# Reshaping a minibinder against Haemophilus pseudouridine synthase

A protein surface that mixes hydrophobic side chains, charged groups and exposed backbone poses a problem of balance. A binder must cover the greasy parts closely while offering partners to any polar groups it shields from water. This site on Haemophilus pseudouridine synthase spreads such a mixture over strands, loops and a stretch of helix.

The target sequence: MALSNQKPKKKQGLIIGDMKKAREGAWKLCQTKENPAITRFESVSCEPNLRLFILKPQTGKTHQLRVAMKSLGSPILGDGLYGKNTEKIDRTYLHATQLEFDYLNNFISVTCLPSQGQFWIKPTVFEQIQVYLTKPFFIKIEISV

The starting design, a helical minibinder of 63 residues: KEEIFEKIFKYLKKLFVTDEDFEEADNYYEKIKSGKIKKEEPITGKADSVAKMMLKLYKKLFN

Every structure and binding outcome here comes from a model's prediction of the interface, and none is measured. Each variant is made from the best design so far, called the parent sequence, and compared with it.

## K1Y, D48A, K52F and M53A

With K1Y, D48A, K52F and M53A together, predicted affinity falls steeply. The model cannot place this variant reliably, so only the parent's contacts offer clues. There, binder M53 lies across target residues A96 to L99, D48 forms a salt bridge with target R91, K52 hydrogen-bonds to target S115, and K1 rests on target Y103. The alanines remove a long hydrophobic side chain and a charge, and either loss could matter.

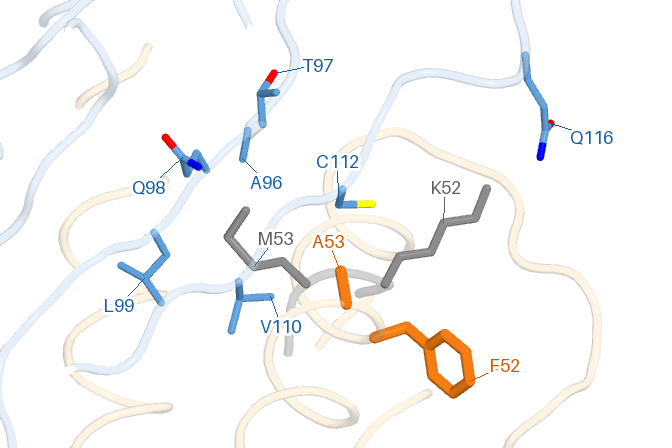
M53A and K52F overlaid on the parent's pose, with old side chains in gray, new ones in orange, and target residues including A96 to L99 and C112 in blue. Each close-up shows one of several predicted models, with close polar atoms joined by dashes; the text goes by what most predictions agree on, which may be fewer bonds.

## S49I

The single change S49I is strongly disfavored by the calculation, and the binder's position becomes uncertain. In the parent, this third-helix serine sits against target H95 and hydrogen-bonds to the backbone of target A96. Isoleucine has no hydroxyl and branches close to the main chain, so it probably fits this close polar contact poorly.

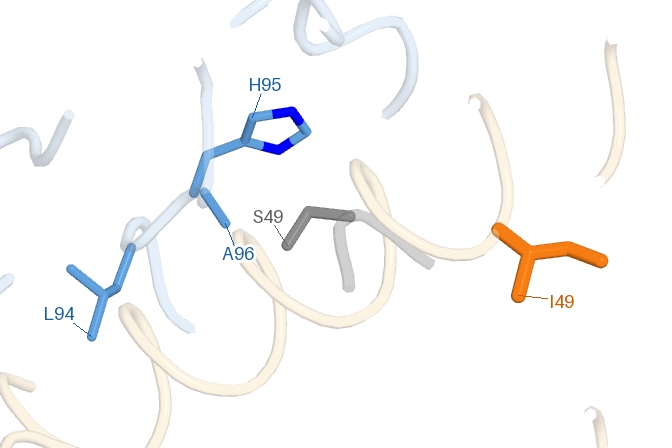
S49I superimposed on the parent's pose beside target L94, H95 and A96.

## D19L, D48S, S49I and L57I

Combining D19L, D48S, S49I and L57I ranks far lower, again without a dependable binding geometry. The variant gives up the carboxylates that pair with target R66 and R91 and reshapes the leucine touching target F101 and V110. Since S49I alone produces a large drop, little can be learned about its companions.

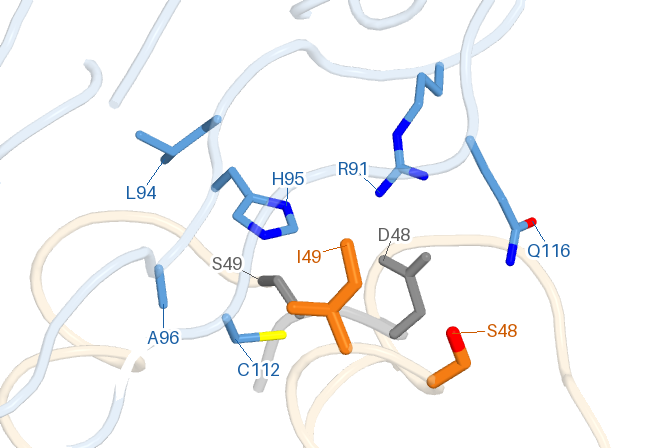
S49I and D48S placed on the parent's pose near target R91, H95 and A96.

## I8V and F16S

The first-helix changes I8V and F16S are expected to hurt badly. No trustworthy complex emerges. In the parent, F16 nestles among target L65, L94, H95, A96 and I139, while I8 meets target L99, F101 and I143. Both replacements shrink the hydrophobic surface available for burial, a plausible cause of the decline.

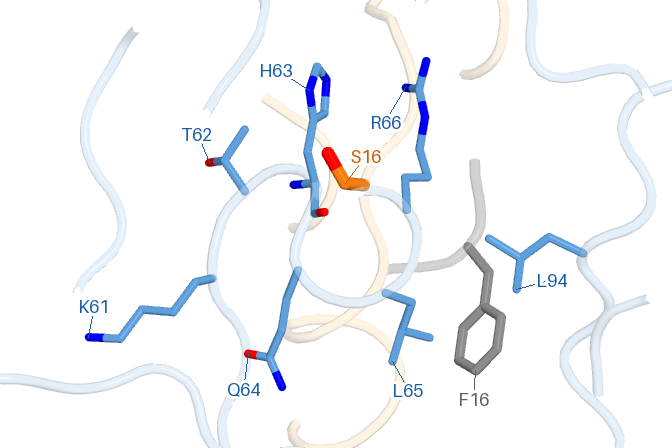
F16S mapped onto the parent's pose, with target K61 to R66 and L94.

## K1R, I4K, Y11H and L61V

The variant carrying K1R, I4K, Y11H and L61V ranks lower. Binder R1 and V61 still touch target Y103, and K4 gains a hydrogen bond to the backbone of target D102. However, H11 trades target G60 and I141 for I143, and binder K14 leaves target K61 and T62. A looser hold on that loop may outweigh the new bond.

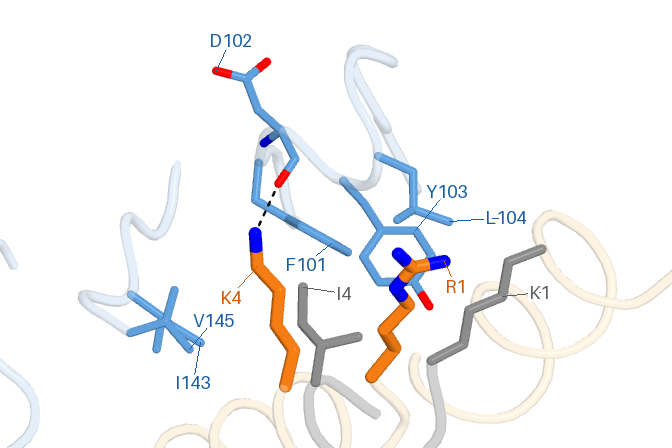
I4K and K1R near target F101, D102, Y103 and V145.

## L15R and D19L

Pairing L15R with D19L is computed to be highly unfavorable, and the model finds no convincing placement. The parent's L15 fits against target P57, G60, Q64 and L65, while its D19 engages target H63 and R66. Adding a positive charge near target R66 while removing its acidic partner could upset both packing and electrostatics. The starting design remains the parent sequence.

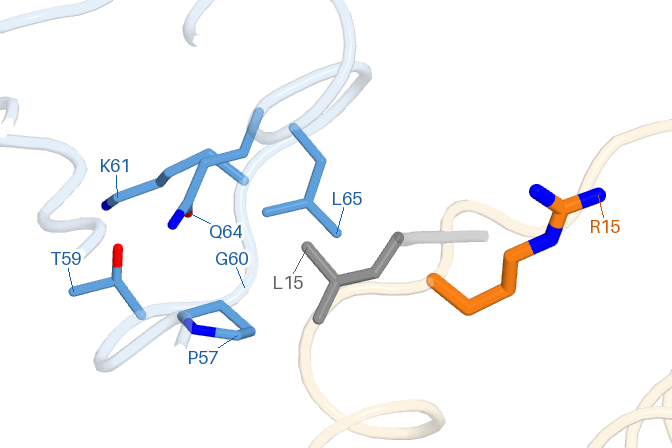
L15R laid over the parent's pose among target P57, G60, Q64 and L65.

## E2K, I8W, D19E and Y28W

With E2K, I8W, D19E and Y28W, predicted affinity rises. The broad ring of binder W8 keeps the contacts with target L99, F101 and I143 and also reaches I141. In the second helix, E19 preserves the salt bridge to target R66 and the hydrogen bond to target H63, and now packs against that histidine too. Binder Y11 gains a hydrogen bond to the backbone of target T59, while K2 and W28 make no persistent contact.

Fuller packing at positions 8 and 19 is a reasonable explanation, though neither is isolated. All four changes enter the parent sequence.

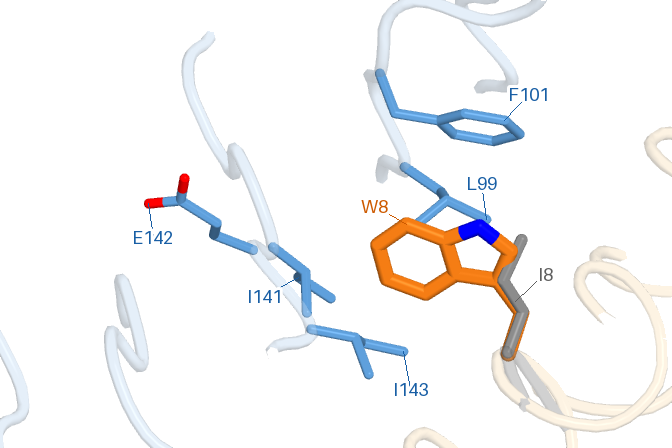
I8W beside target L99, F101, I141 and I143.

## Y11I and L15A

Y11I with L15A is disfavored by the calculation. Binder I11 loses the tyrosine's bond to target T59 and finds no lasting contact of its own. A15 only grazes target L65 and L94, where leucine reaches target P57, G60, Q64 and L65. The smaller side chains seem too short to connect the first helix with this region.

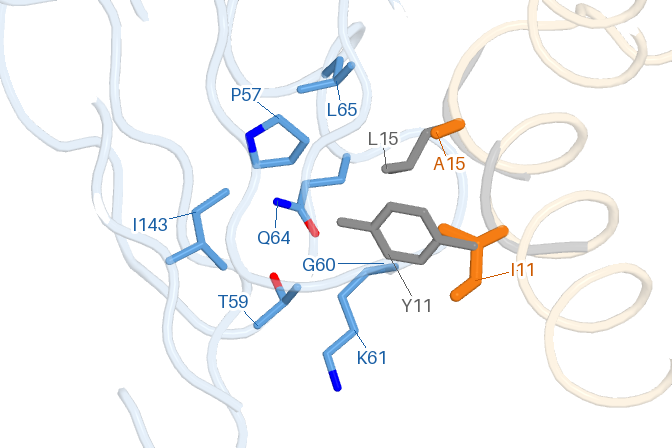
L15A and Y11I with target P57, T59, G60, Q64 and L65.

## T18L and P42E

The loop changes T18L and P42E are expected to help. Binder L18 stays against target R66 and adds contact with target T92, whereas E42 has no consistent partner. Leucine can lie along the hydrocarbon portion of an arginine, which may explain the gain, although an indirect effect of E42 is possible. Both changes are carried forward.

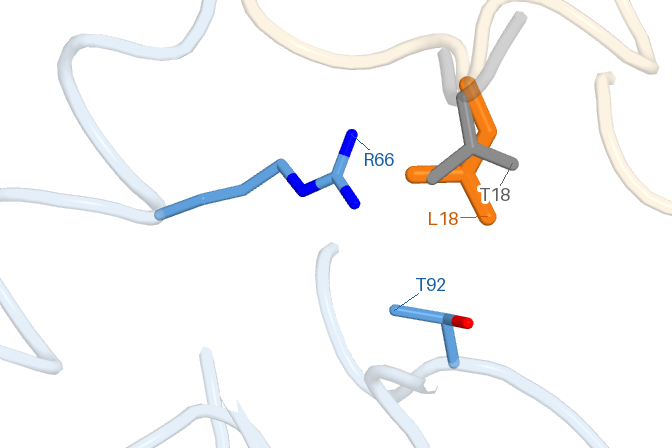
T18L next to target R66 and T92.

## Y11E and D48A

Predicted affinity falls when Y11E accompanies D48A. Binder E11 touches target I143 but gives up target T59, G60 and I141. A48 cannot pair with target R91, and neighboring binder S49 loses its bond to target A96. Polar attachments disappear in two separate regions, and either could account for the result.

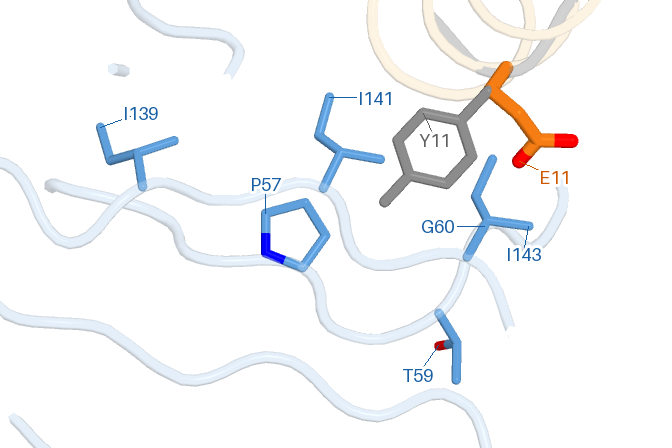
Y11E among target T59, G60, I141 and I143.

## I4F, K14H, K60R and L61T

Together, I4F, K14H, K60R and L61T rank far below the parent sequence. Binder F4 meets the same target residues as isoleucine, F101, Y103 and I143, and R60 bonds to the backbone of target S109. Meanwhile, H14 only brushes target K61 and H63, and binder T61 loses target Y103. Weaker packing may contribute, but these contacts do not explain so large a drop.

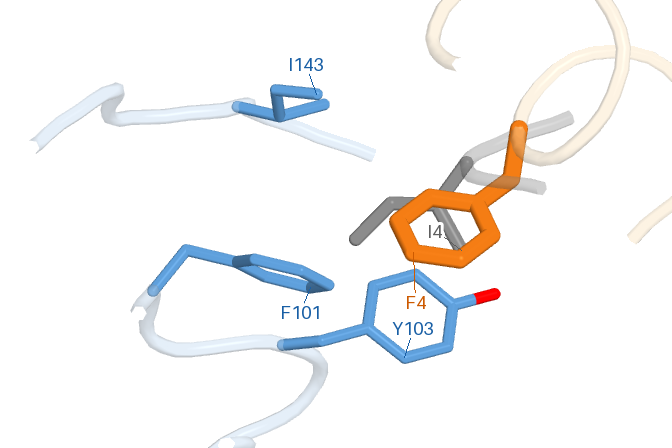
I4F against target F101, Y103 and I143.

## F16V and E19N

F16V with E19N is computed to be very unfavorable. Binder V16 retains target L94, H95 and A96 but falls short of L65. N19 still hydrogen-bonds to target H63, yet its neutral amide cannot form the salt bridge with target R66. Each replacement does only part of the old job, suggesting that reach, charge or both matter.

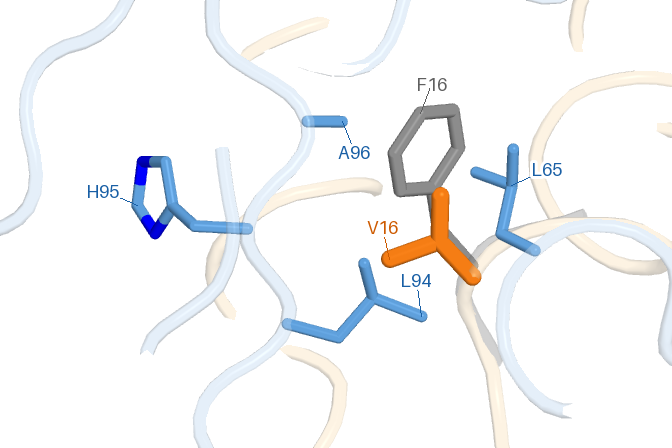
F16V with target L65, L94, H95 and A96.

## K1M

On its own, K1M is favored by the calculation and joins the parent sequence. Both residues pack against target Y103 from the binder's N-terminus, and M1 adds a hydrogen bond through its backbone. Lysine makes that bond in an earlier parent, so it is not unique to methionine. The advantage may instead come from placing an uncharged, flexible side chain against the aromatic ring.

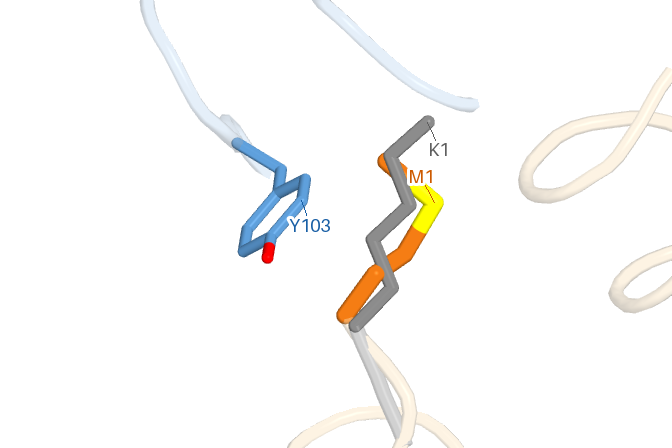
K1M beside target Y103.

## W8Q, L18Q, V50I and K60N

Predicted affinity drops sharply with W8Q, L18Q, V50I and K60N. Binder Q8 still touches target L99 and F101, and Q18 even adds a hydrogen bond to target R66. Position 50 remains marginal, N60 loses target V110, and binder Y11 loses its bond to target T59. Polar amides probably make poor substitutes for hydrophobic surface, even where they keep the same neighbors, because burying them means stripping away water.

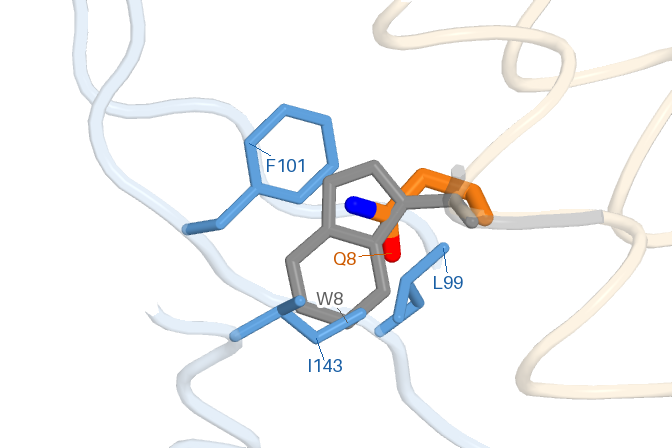
W8Q near target L99, F101 and I143.

## S49Y

S49Y is expected to hurt. The tyrosine stays against target H95 but loses both the packing and the backbone hydrogen bond at target A96. Farther along the third helix, binder K56 loses its bond to target T111. As with isoleucine, a larger residue seems unable to reproduce serine's close fit, even when it carries a hydroxyl.

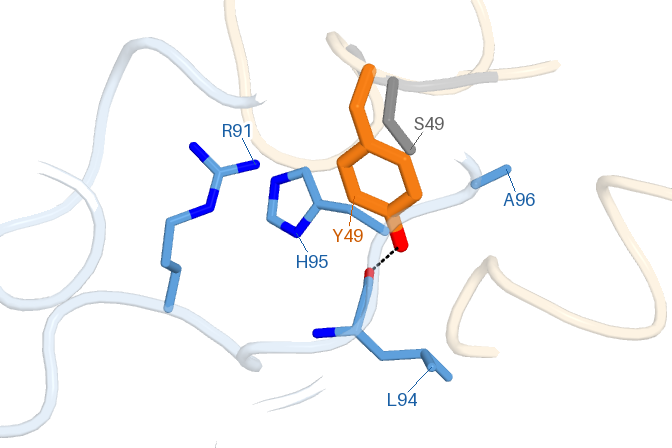
S49Y with target R91, L94, H95 and A96.

## W8P

The W8P variant ranks lower than the parent sequence. Proline touches target F101 and I143 but loses L99, and binder M1 disengages from target Y103. Proline offers less surface than tryptophan and lacks the backbone NH that supports a helix, so it may both weaken packing and distort the start of the chain.

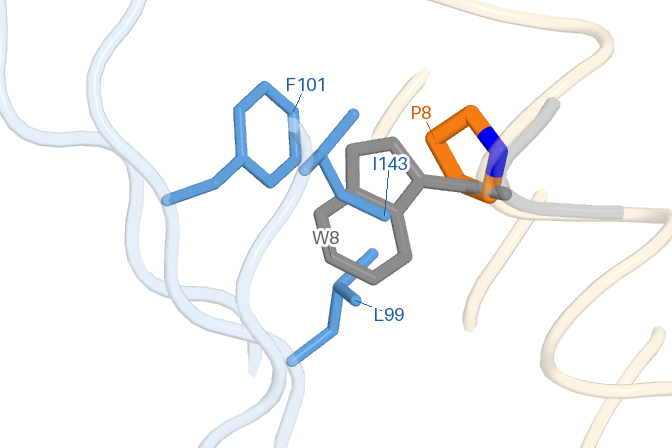
W8P beside target L99, F101 and I143.

## F16V, D48Y, V50L and K56R

The calculation strongly disfavors the combination of F16V, D48Y, V50L and K56R. Binder V16 again misses target L65, and Y48 exchanges the salt bridge with target R91 for bonds to the backbone of target S115 and Q116. L50 has no stable contact, R56 preserves the bond to target T111, and binder S49 separates from target A96. Both variants containing F16V fare very poorly, but each also loses a salt bridge, so the causes remain entangled.

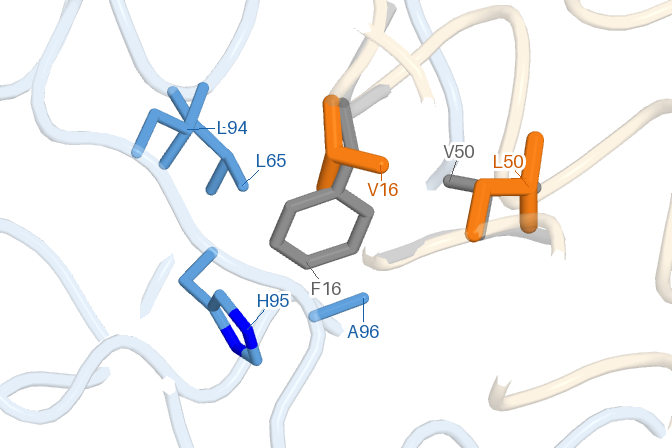
F16V and V50L near target L65, L94, H95 and A96.

## K60Q

K60Q leaves predicted affinity about unchanged. Near the end of the third helix, glutamine maintains contact with target V110 and adds a hydrogen bond to the backbone of target S109. That bond may simply replace one with water, bringing little net benefit. The parent sequence keeps its lysine.

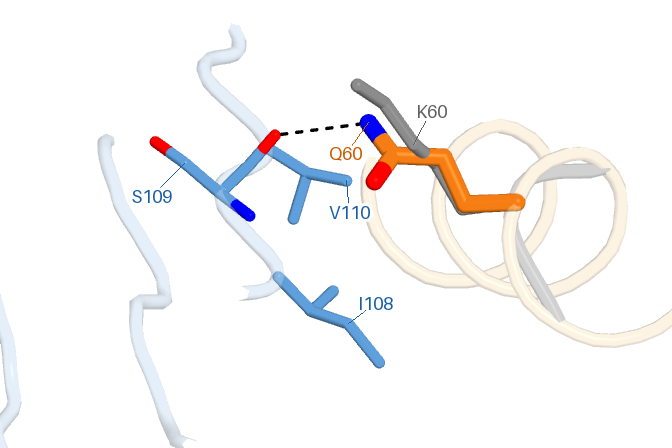
K60Q alongside target I108, S109 and V110.

## What this target asks of a binder

The best design carries K1M, E2K, I8W, T18L, D19E, Y28W and P42E. It ranks far above the start in predicted binding, and its interface is modelled with confidence.

Its sequence: MKEIFEKWFKYLKKLFVLEEDFEEADNWYEKIKSGKIKKEEEITGKADSVAKMMLKLYKKLFN

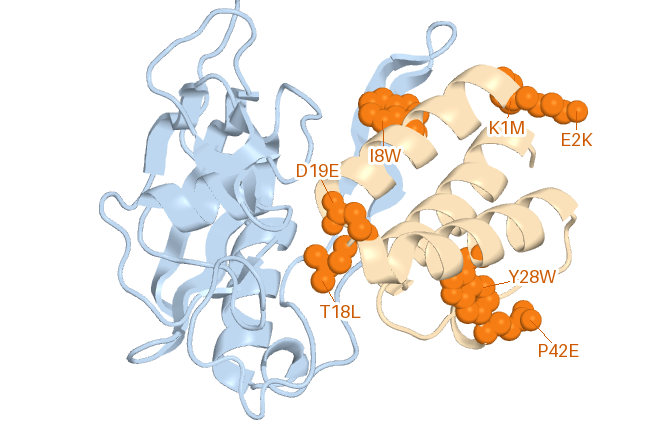
The whole final complex, with the target in pale blue, the binder in pale orange and side chains that differ from the start as orange spheres.

The predictions favor a hydrophobic face over target L99, F101 and Y103, supplied by binder M1, I4 and W8 together with M53 and L57. Around target T59 to R66, they favor substantial side chains: tyrosine at binder position 11, leucines at 15 and 18, and phenylalanine at 16. Among the retained changes, only K1M is tested alone, so most of these preferences rest on combined changes.

The favored polar contacts are specific. Acidic residues at binder positions 19 and 48 face target R66 and R91, and a small serine at 49 reaches the backbone of target A96. Binder position 60 accepts lysine or glutamine about equally.

The calculations argue against bulk at binder position 49 and proline at 8. Less directly, they discourage removing the acids and making the hydrophobic anchors smaller or more polar. In these predictions, an extra hydrogen bond does not make up for lost packing or a lost salt bridge.